# A helical minibinder against a Clostridium phage head-tail joining protein

The target was a Clostridium protein of the phage head-tail joining family, possibly one domain of it. Its site lay mainly on β-strands and adjoining loops, where tyrosines and aliphatic side chains mingled with charged groups.

Target sequence: MQEIEIFRNGLNEYNEKINDLYVSTIEGYYSLGKNLISINYTDAGAINKNYNEMLSVMITEDSKKVKKDDYFSLDDIKYRIINIQNVEGVYMDLTLERV

Starting binder, 93 residues: QEEEEEEEESPSSDVLHQIQNLELFRDMFRKKFLKHAKQFEKEIKELEKSGEGAEEDARELRELMKRMPRNFKKFEEQFEKRLERLKKEANSQ

A model of the two together, with the target as the first chain:
């Protein structure tokens, strides 16, 4: 169980950017998503990896506040939440993108 | 046959719901984790055999896979501790 602080960027009443707005603290469990669907090579040497890093989070009043594009840091890696999937009303799978 | 036991909304009842939710989450997550770990191991072996270029991707995924087993073991230890505390709380009250 890891406590994770979730942050969001937004605008205030004056349309000024506010960075790192605290959203909530949640308890998450790191995992890898579904299978490796494909690993593609490009001529530029870039390799596309089709695995998903995920955070599984019990559904609570605090985790319900989390939205797409929110972000956090775990083990010195910054992640952005790019998808939220409700699993049987018990927990959510947050699909992550390293920023 | 009118003995309808009055259900109490006591702290024990709330704790029992927490225990139930934690156990359900544990079972669902454990099944998913073990299934994906087996699948990833199989796919990593296939990548290692497919040749040049895939070797670095396979190595990177193996490093992530090493992290997954440690995280899951840590998860189980912390999870069982939390369940044990909740169960003691329920029994005490």
């Amino acid at each position: 169980m890891q406590e994770i602080e979730i942050f969001r960027n937004g605008l205030n009443e004056y349309n000024e950017k506010i960075n790192d707005l605290y959203v909530s603290t949640i308890e998450g469990y790191y995992s890898l998503g579904k299978n490796l669907i494909s690993i593609n090579y490009t001529d530029a040497g870039a390799i596309n990896k089709n695995y998903n890093e995920m955070l599984s989070v019990m559904i609570t009043e605090d985790s319900k506040k989390v939205k797409k594009d929110d972000y956090f840091s775990l083990d010195d890696i910054k992640y952005r939440i790019i998808n939220i999937q409700n699993v049987e009303g018990v927990y959510m799978d947050l699909t992550l993108e390293r920023v | 046959q009118e003995e309808e036991e009055e259900e109490e909304e006591s702290p024990s009842s709330d704790v029992l719901h927490q225990i139930q939710n934690l156990e359900l989450f544990r079972d669902m997550f454990r099944k998913k984790f073990l299934k994906h770990a087996k699948q990833f191991e199989k796919e990593i072996k296939e990548l290692e055999k497919s040749g040049e270029g895939a070797e670095e991707d396979a190595r990177e995924l193996r490093e992530l896979m090493k992290r997954m087993p440690r995280n899951f073991k840590k998860f189980e230890e912390q999870f069982e501790k939390r369940l044990e505390r909740l169960k003691k709380e329920a029994n005490s009250q």

Two binder helices lay across the site. On the first, Phe25 and Phe29 rested against target Tyr29 and Ser56. On the second, Leu64 and Met68 covered target Leu32, and Arg67 paired with target Asp75. All structures and outcomes described here were computed, not measured. Each mutant was made from the running best, initially the starting binder, and compared with it.

## The charged residues along the helices

Introduced together, K32Y and L64V gave a lower predicted affinity and were not kept. Binder Lys32 had formed a salt bridge with target Asp93 and hydrogen bonds with Ser56 and Tyr91, while binder Leu64 had lain against target Leu32 and Tyr51. Tyrosine lacks the charge and valine the reach, so either might have been responsible. The mutant could not be placed reliably on the target, leaving its contacts unknown.

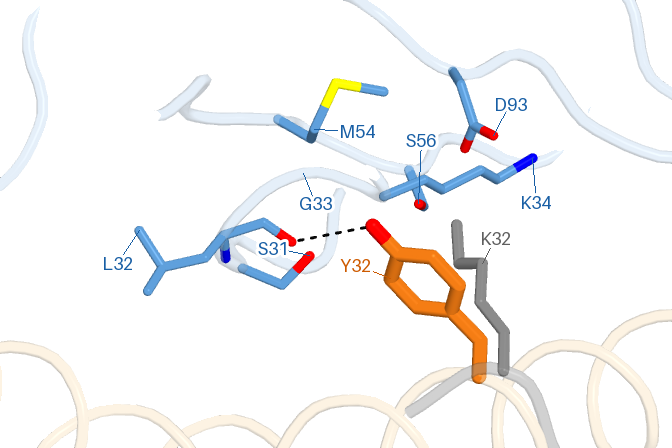
K32Y near target Ser56 and Asp93, with the old side chain gray, the new one orange and target residues blue. In every panel, a dashed line is a polar contact in that particular model; the text counts only contacts that most of the models share.

Against the running best, E23K was predicted to bind about equally and was set aside. Neither glutamate nor lysine at this first-helix position touched the target consistently, which probably explained why reversing the charge mattered so little.

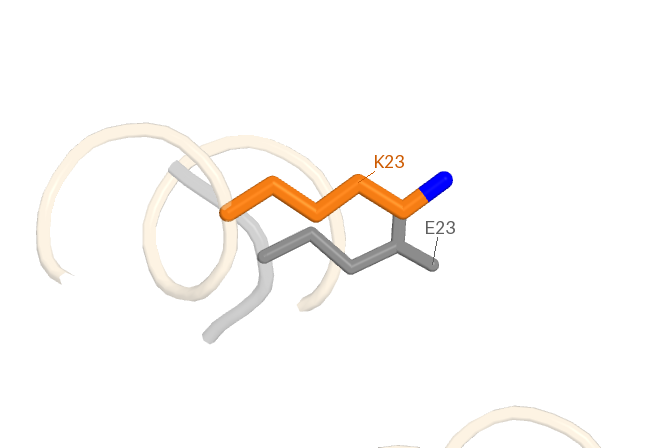
E23K, with no target residue close enough to be drawn.

After E60I and F75L, the modelled interface was plausibly less stable, and both were dropped. The pair removed binder Glu60's salt bridge to target Lys49 and the ring that binder Phe75 had set against target Tyr29. No dependable binding geometry emerged, and the two second-helix losses could not be separated.

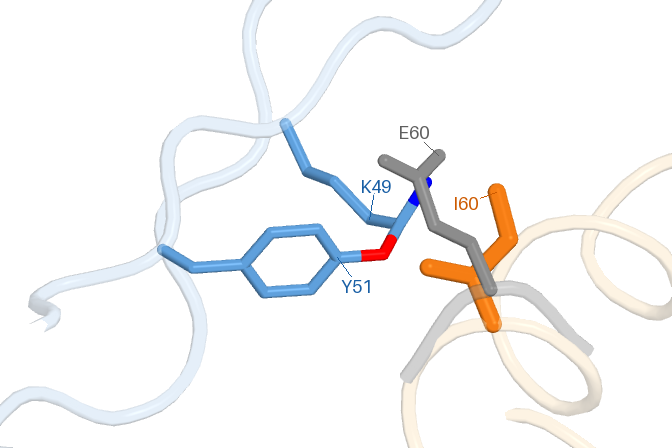
E60I beside target Lys49 and Tyr51.

Upon K32R, H36N and A54Y, the complex was expected to form about as readily as before. Binder Arg32 kept the links to target Asp93 and Ser56, but not Tyr91. Binder Asn36 hydrogen-bonded to the backbone of target Leu32, which histidine had only grazed, and the binder's new loop tyrosine reached target Tyr41, Gly45 and Ile47. However, the binder shifted, and its Phe25 left target Tyr29 and Met58. Gains and losses may have cancelled, and the starting binder remained the running best.

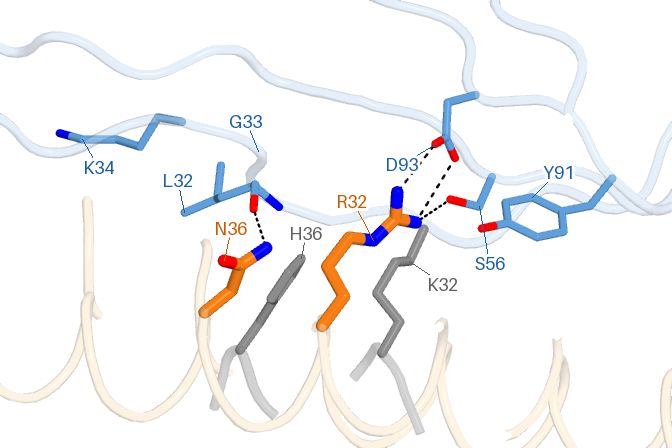
K32R and H36N with target Leu32, Ser56, Tyr91 and Asp93.

## Around target Tyr30 and Ser56

The replacement N71H improved the predicted affinity and was carried forward. On the second helix, asparagine had merely brushed target Tyr30. Histidine packed against that ring and hydrogen-bonded to target Asp75. An imidazole offers both a flat face and polar nitrogens, which apparently suited a spot where an aromatic residue adjoined an acid.

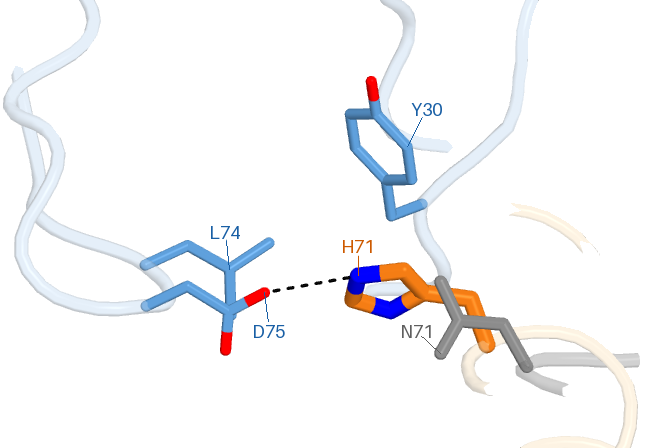
N71H among target Tyr30, Leu74 and Asp75.

Relative to the new running best, F25W was far worse in predicted binding and was discarded. Binder Phe25 had nestled among target Tyr29, Ser56, Met58 and Tyr91. The larger indole may not have fitted in this binder's arrangement, although the mutant yielded no trustworthy placement from which to judge.

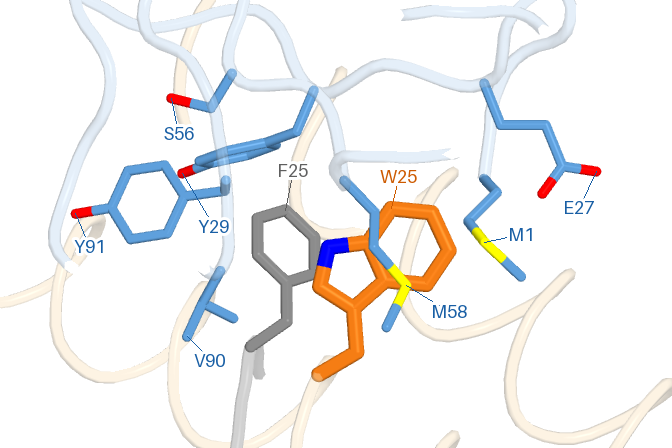
F25W amid target Tyr29, Ser56, Met58 and Tyr91.

With L22V and K32I, the computed interface was plausibly less stable, so neither was retained. Binder Val22 touched target Val90, whereas leucine had touched Met58. Binder Ile32 found no lasting partner, giving up lysine's bonds to target Asp93 and Tyr91. The binder also moved, drawing its Phe25 away from target Tyr29 and Ser56. Loss of the positive charge was a reasonable suspect, but again it had not been tested alone.

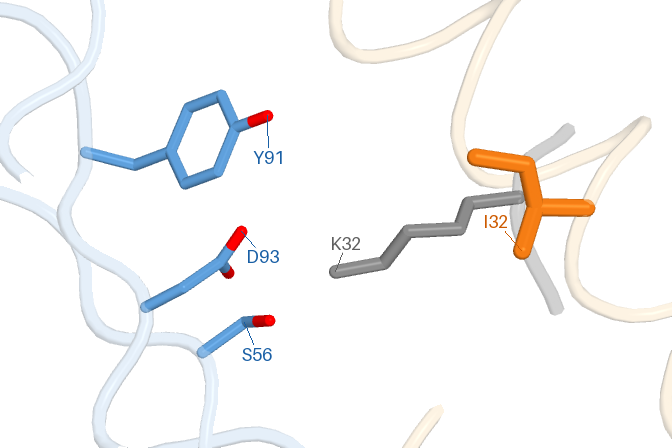
K32I facing target Ser56, Tyr91 and Asp93.

Upon K32R and F40L, the complex was predicted to form more readily, and this mutant became the running best. Arginine preserved the salt bridge to target Asp93 and hydrogen-bonded to Ser56 in place of Tyr91. Further along the first helix, Phe40 had spread over target Leu32, Gly33, Lys34 and Tyr51, while the smaller leucine met Leu32 and Ile37. The binder resettled, bringing its His36 onto target Leu32. K32R had also appeared in a neutral mutant, so the credit belonged only to the pair.

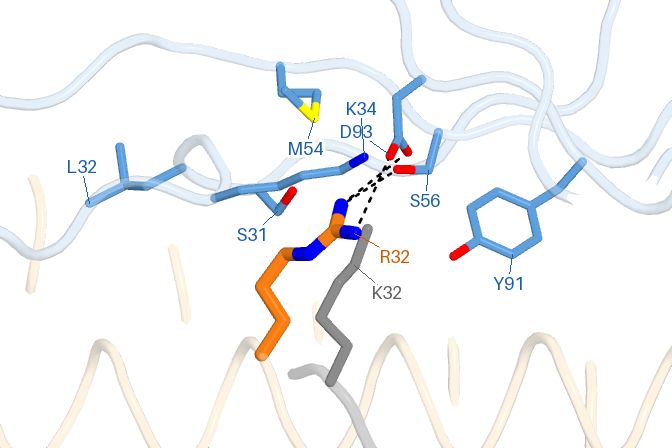
K32R with target Ser31, Ser56, Tyr91 and Asp93.

## The binder's loop and second helix

Introduced alone, A54Y left the predicted affinity essentially conserved and was not adopted. Alanine in the binder's loop had scarcely reached target Tyr41. Tyrosine packed against Tyr41 and Ile47 and hydrogen-bonded to the target backbone at Gly45. The contacts did not explain why this additional surface brought no benefit.

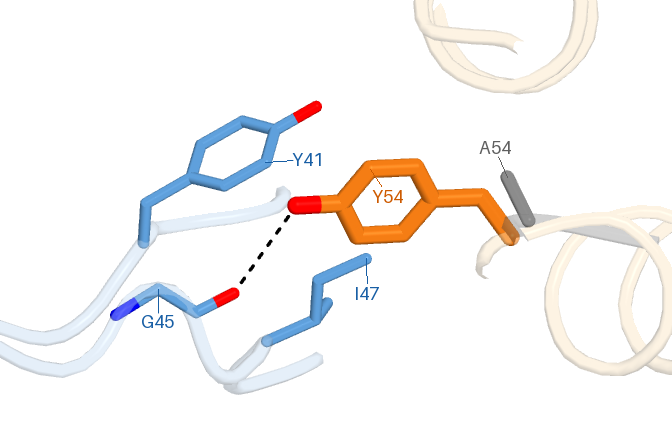
A54Y next to target Tyr41, Gly45 and Ile47.

Compared with the running best, Q78G was predicted to bind less well and was left behind. Binder Gln78 had rested on target Met1 and Tyr29, whereas glycine made only glancing contact with Met1. Binder Lys74 gained hydrogen bonds to the target's N-terminus, but binder Phe25 lost target Tyr29 and Ser56. In this background, the lost packing and glycine's weak preference for a helix may have outweighed the gains.

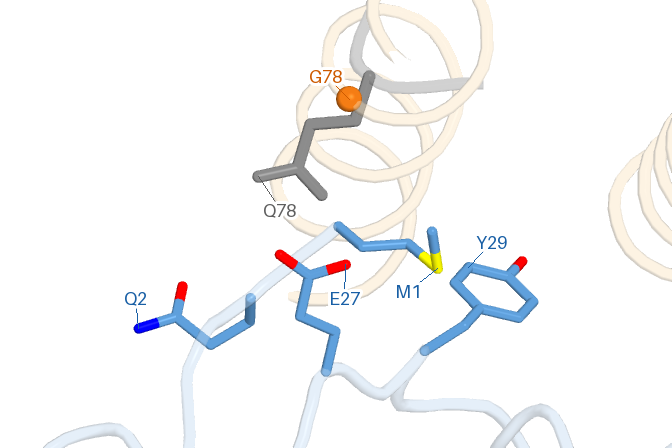
Q78G near target Met1, Gln2, Glu27 and Tyr29.

After H71M, the modelled interface was plausibly far less stable, and histidine stayed. In the running best, binder His71 had hydrogen-bonded to target Gln2 and Asp75 while packing on Tyr30 and Leu74. Methionine offers neither a ring nor a side-chain hydrogen-bond donor, and the mutant had no credible docked arrangement. Since polar asparagine had also been inferior, the position seemed to favor shape and polarity together.

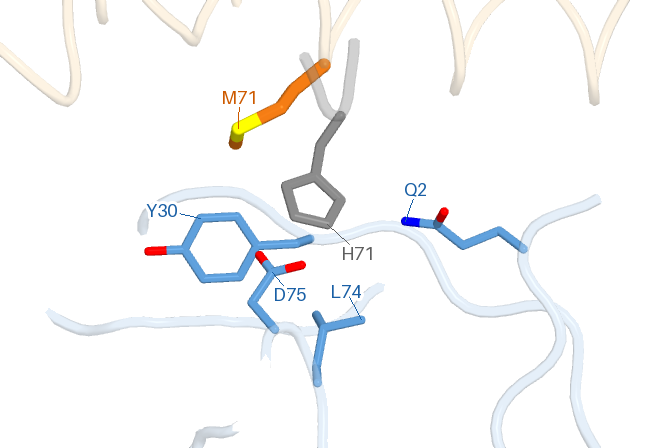
H71M, laid onto the earlier design's pose, with target Gln2, Tyr30, Leu74 and Asp75.

Upon L64M, the complex was expected to form less readily, and leucine was retained. Methionine maintained the contacts with target Leu32 and Tyr51 and extended to Glu53, but binder His36 lost its hold on target Leu32 and Ile37. The longer, more flexible chain perhaps fitted less neatly. Together with the earlier valine-containing mutant, this suggested that hydrophobicity alone was not enough here.

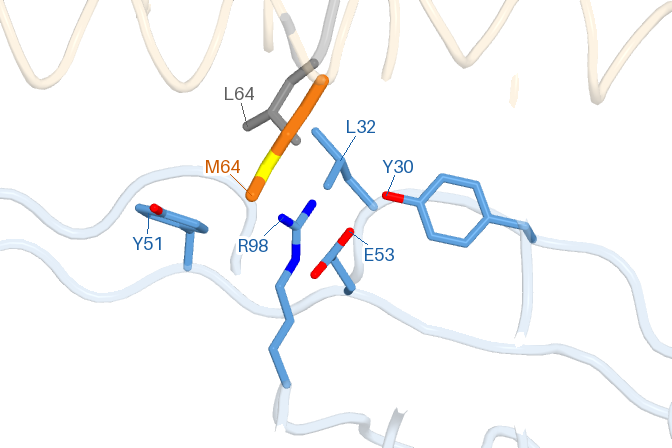
L64M against target Leu32, Tyr51 and Glu53.

## The target's tyrosines and their polar neighbors

On the first helix, F29M gave an improved predicted affinity and joined the running best. Phenylalanine had lain along target Tyr29, Tyr30 and Ser31. Methionine kept Tyr29 and reached Ser56 and Tyr91. Nearby, binder Phe25 exchanged target Tyr29 for Val57, and binder Phe72 came onto Tyr29. A flexible chain probably followed this surface more closely than a rigid ring, letting its neighbors repack.

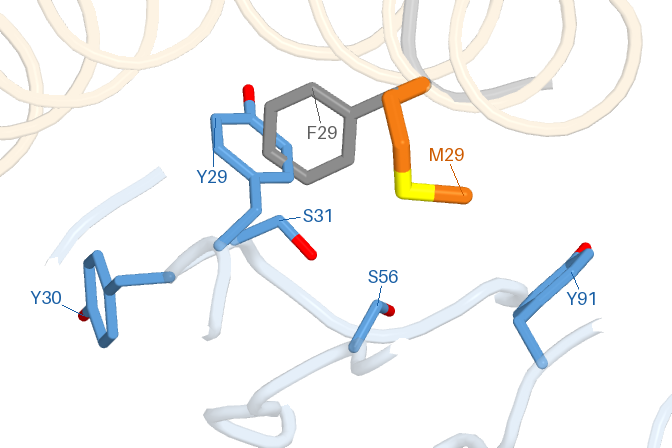
F29M among target Tyr29, Tyr30, Ser31, Ser56 and Tyr91.

Set against that design, M68I was equivalent in predicted binding and was not taken up. Both side chains packed from the second helix onto target Leu32, suggesting that this contact needed a medium-sized hydrophobic group but tolerated different shapes.

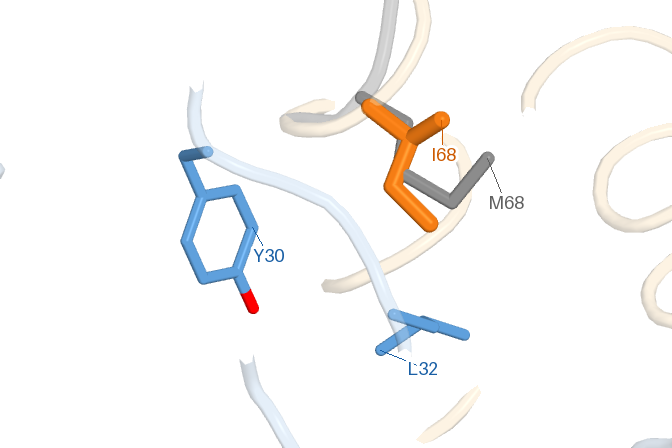
M68I beside target Tyr30 and Leu32.

Following R67F, the computed interface was plausibly much less stable, so arginine remained. Binder Arg67 had formed salt bridges with target Glu53 and Asp75 and hydrogen bonds with Tyr30 and Tyr79. Phenylalanine kept only the packing on Tyr30. It removed a positive charge from the vicinity of target Arg98, but that relief apparently fell well short of replacing the polar network.

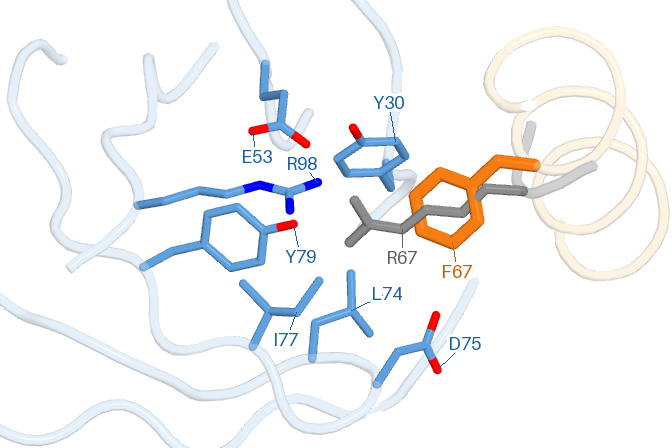
R67F with target Tyr30, Glu53, Asp75, Tyr79 and Arg98.

Upon L22I, M28V and E60L, the complex was predicted to form about as readily, and the running best stood. Binder Ile22 still met target Met58, and Val28, like methionine, only skimmed target Tyr91. Binder Leu60 traded glutamate's bonds to target Lys49 and Tyr51 for packing on Tyr51, while binder Glu63 gained a salt bridge to target Arg98. The Glu60 salt bridge thus appeared dispensable, at least in this combination.

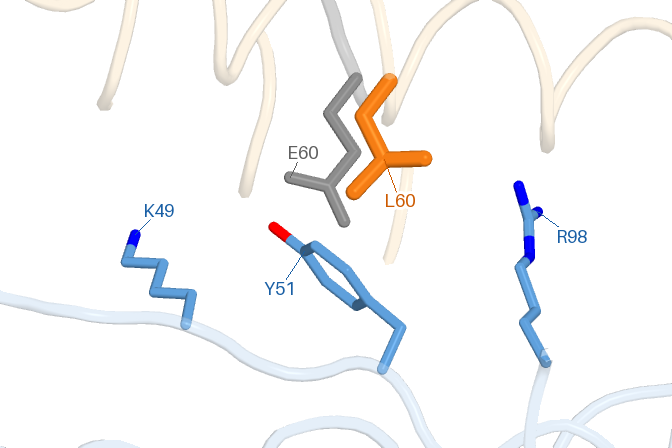
E60L near target Lys49, Tyr51 and Arg98.

Introduced together, F25W, M28D and Q78G improved the predicted affinity, and all were kept. Binder Trp25 retained phenylalanine's packing on target Met1, Ser56, Val57, Met58 and Tyr91, adding a hydrogen bond to Ser56. Binder Asp28 packed against and hydrogen-bonded to target Tyr91, which methionine had hardly reached. Gly78 gave up glutamine's grip on target Met1, against which binder Arg82 now lay.

F25W and Q78G had each been unfavorable alone in earlier backgrounds. The intervening replacements, notably F29M one helical turn from position 25, may have made room for tryptophan, or the three new residues may have cooperated. No mutant distinguished these explanations.

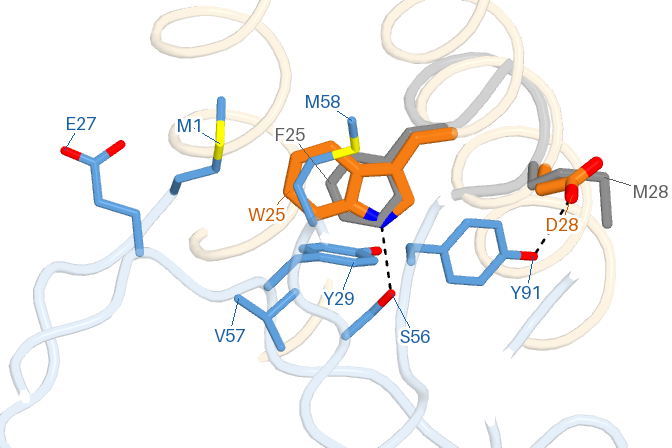
F25W and M28D with target Met1, Ser56, Val57, Met58 and Tyr91.

## The interface as a whole

That last mutant was the best overall, carrying F25W, M28D, F29M, K32R, F40L, N71H and Q78G. Its interface was modelled with confidence, and its predicted binding was far better than the starting binder's.

Final binder: QEEEEEEEESPSSDVLHQIQNLELWRDDMRKRFLKHAKQLEKEIKELEKSGEGAEEDARELRELMKRMPRHFKKFEEGFEKRLERLKKEANSQ

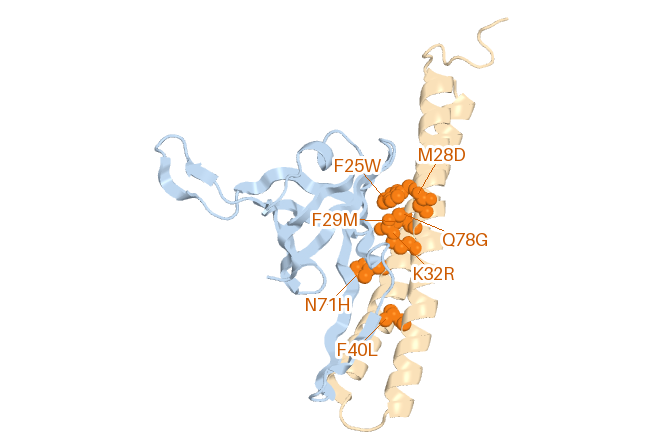
The final complex, with the target pale blue, the binder pale orange and side chains that differ from the start as orange spheres.

On the binder's second helix, the predictions favored arginine at 67, engaging target Glu53 and Asp75, and histidine at 71, combining ring packing on target Tyr30 with a hydrogen bond to Asp75. Leucine was preferred at 64, against target Tyr51, while methionine or isoleucine served at 68, over target Leu32.

On the first helix, they favored methionine at 29 and an aromatic residue at 25, covering the patch around target Ser56 and Tyr91. Position 32 appeared to need a positive side chain facing target Asp93, though it was never varied alone. Tryptophan at 25, aspartate at 28 and glycine at 78 were supported only as a group, and leucine at 40 only alongside arginine at 32.

The predictions argued most strongly against replacing binder Arg67 or His71 with nonpolar side chains, and against enlarging position 25 without regard to its surroundings. Reversing the charge at 23 or adding loop contacts at 54 offered little. Overall, they favored well-fitted hydrophobic side chains on the target's strands, joined by polar ones that answered its acids and hydroxyl groups.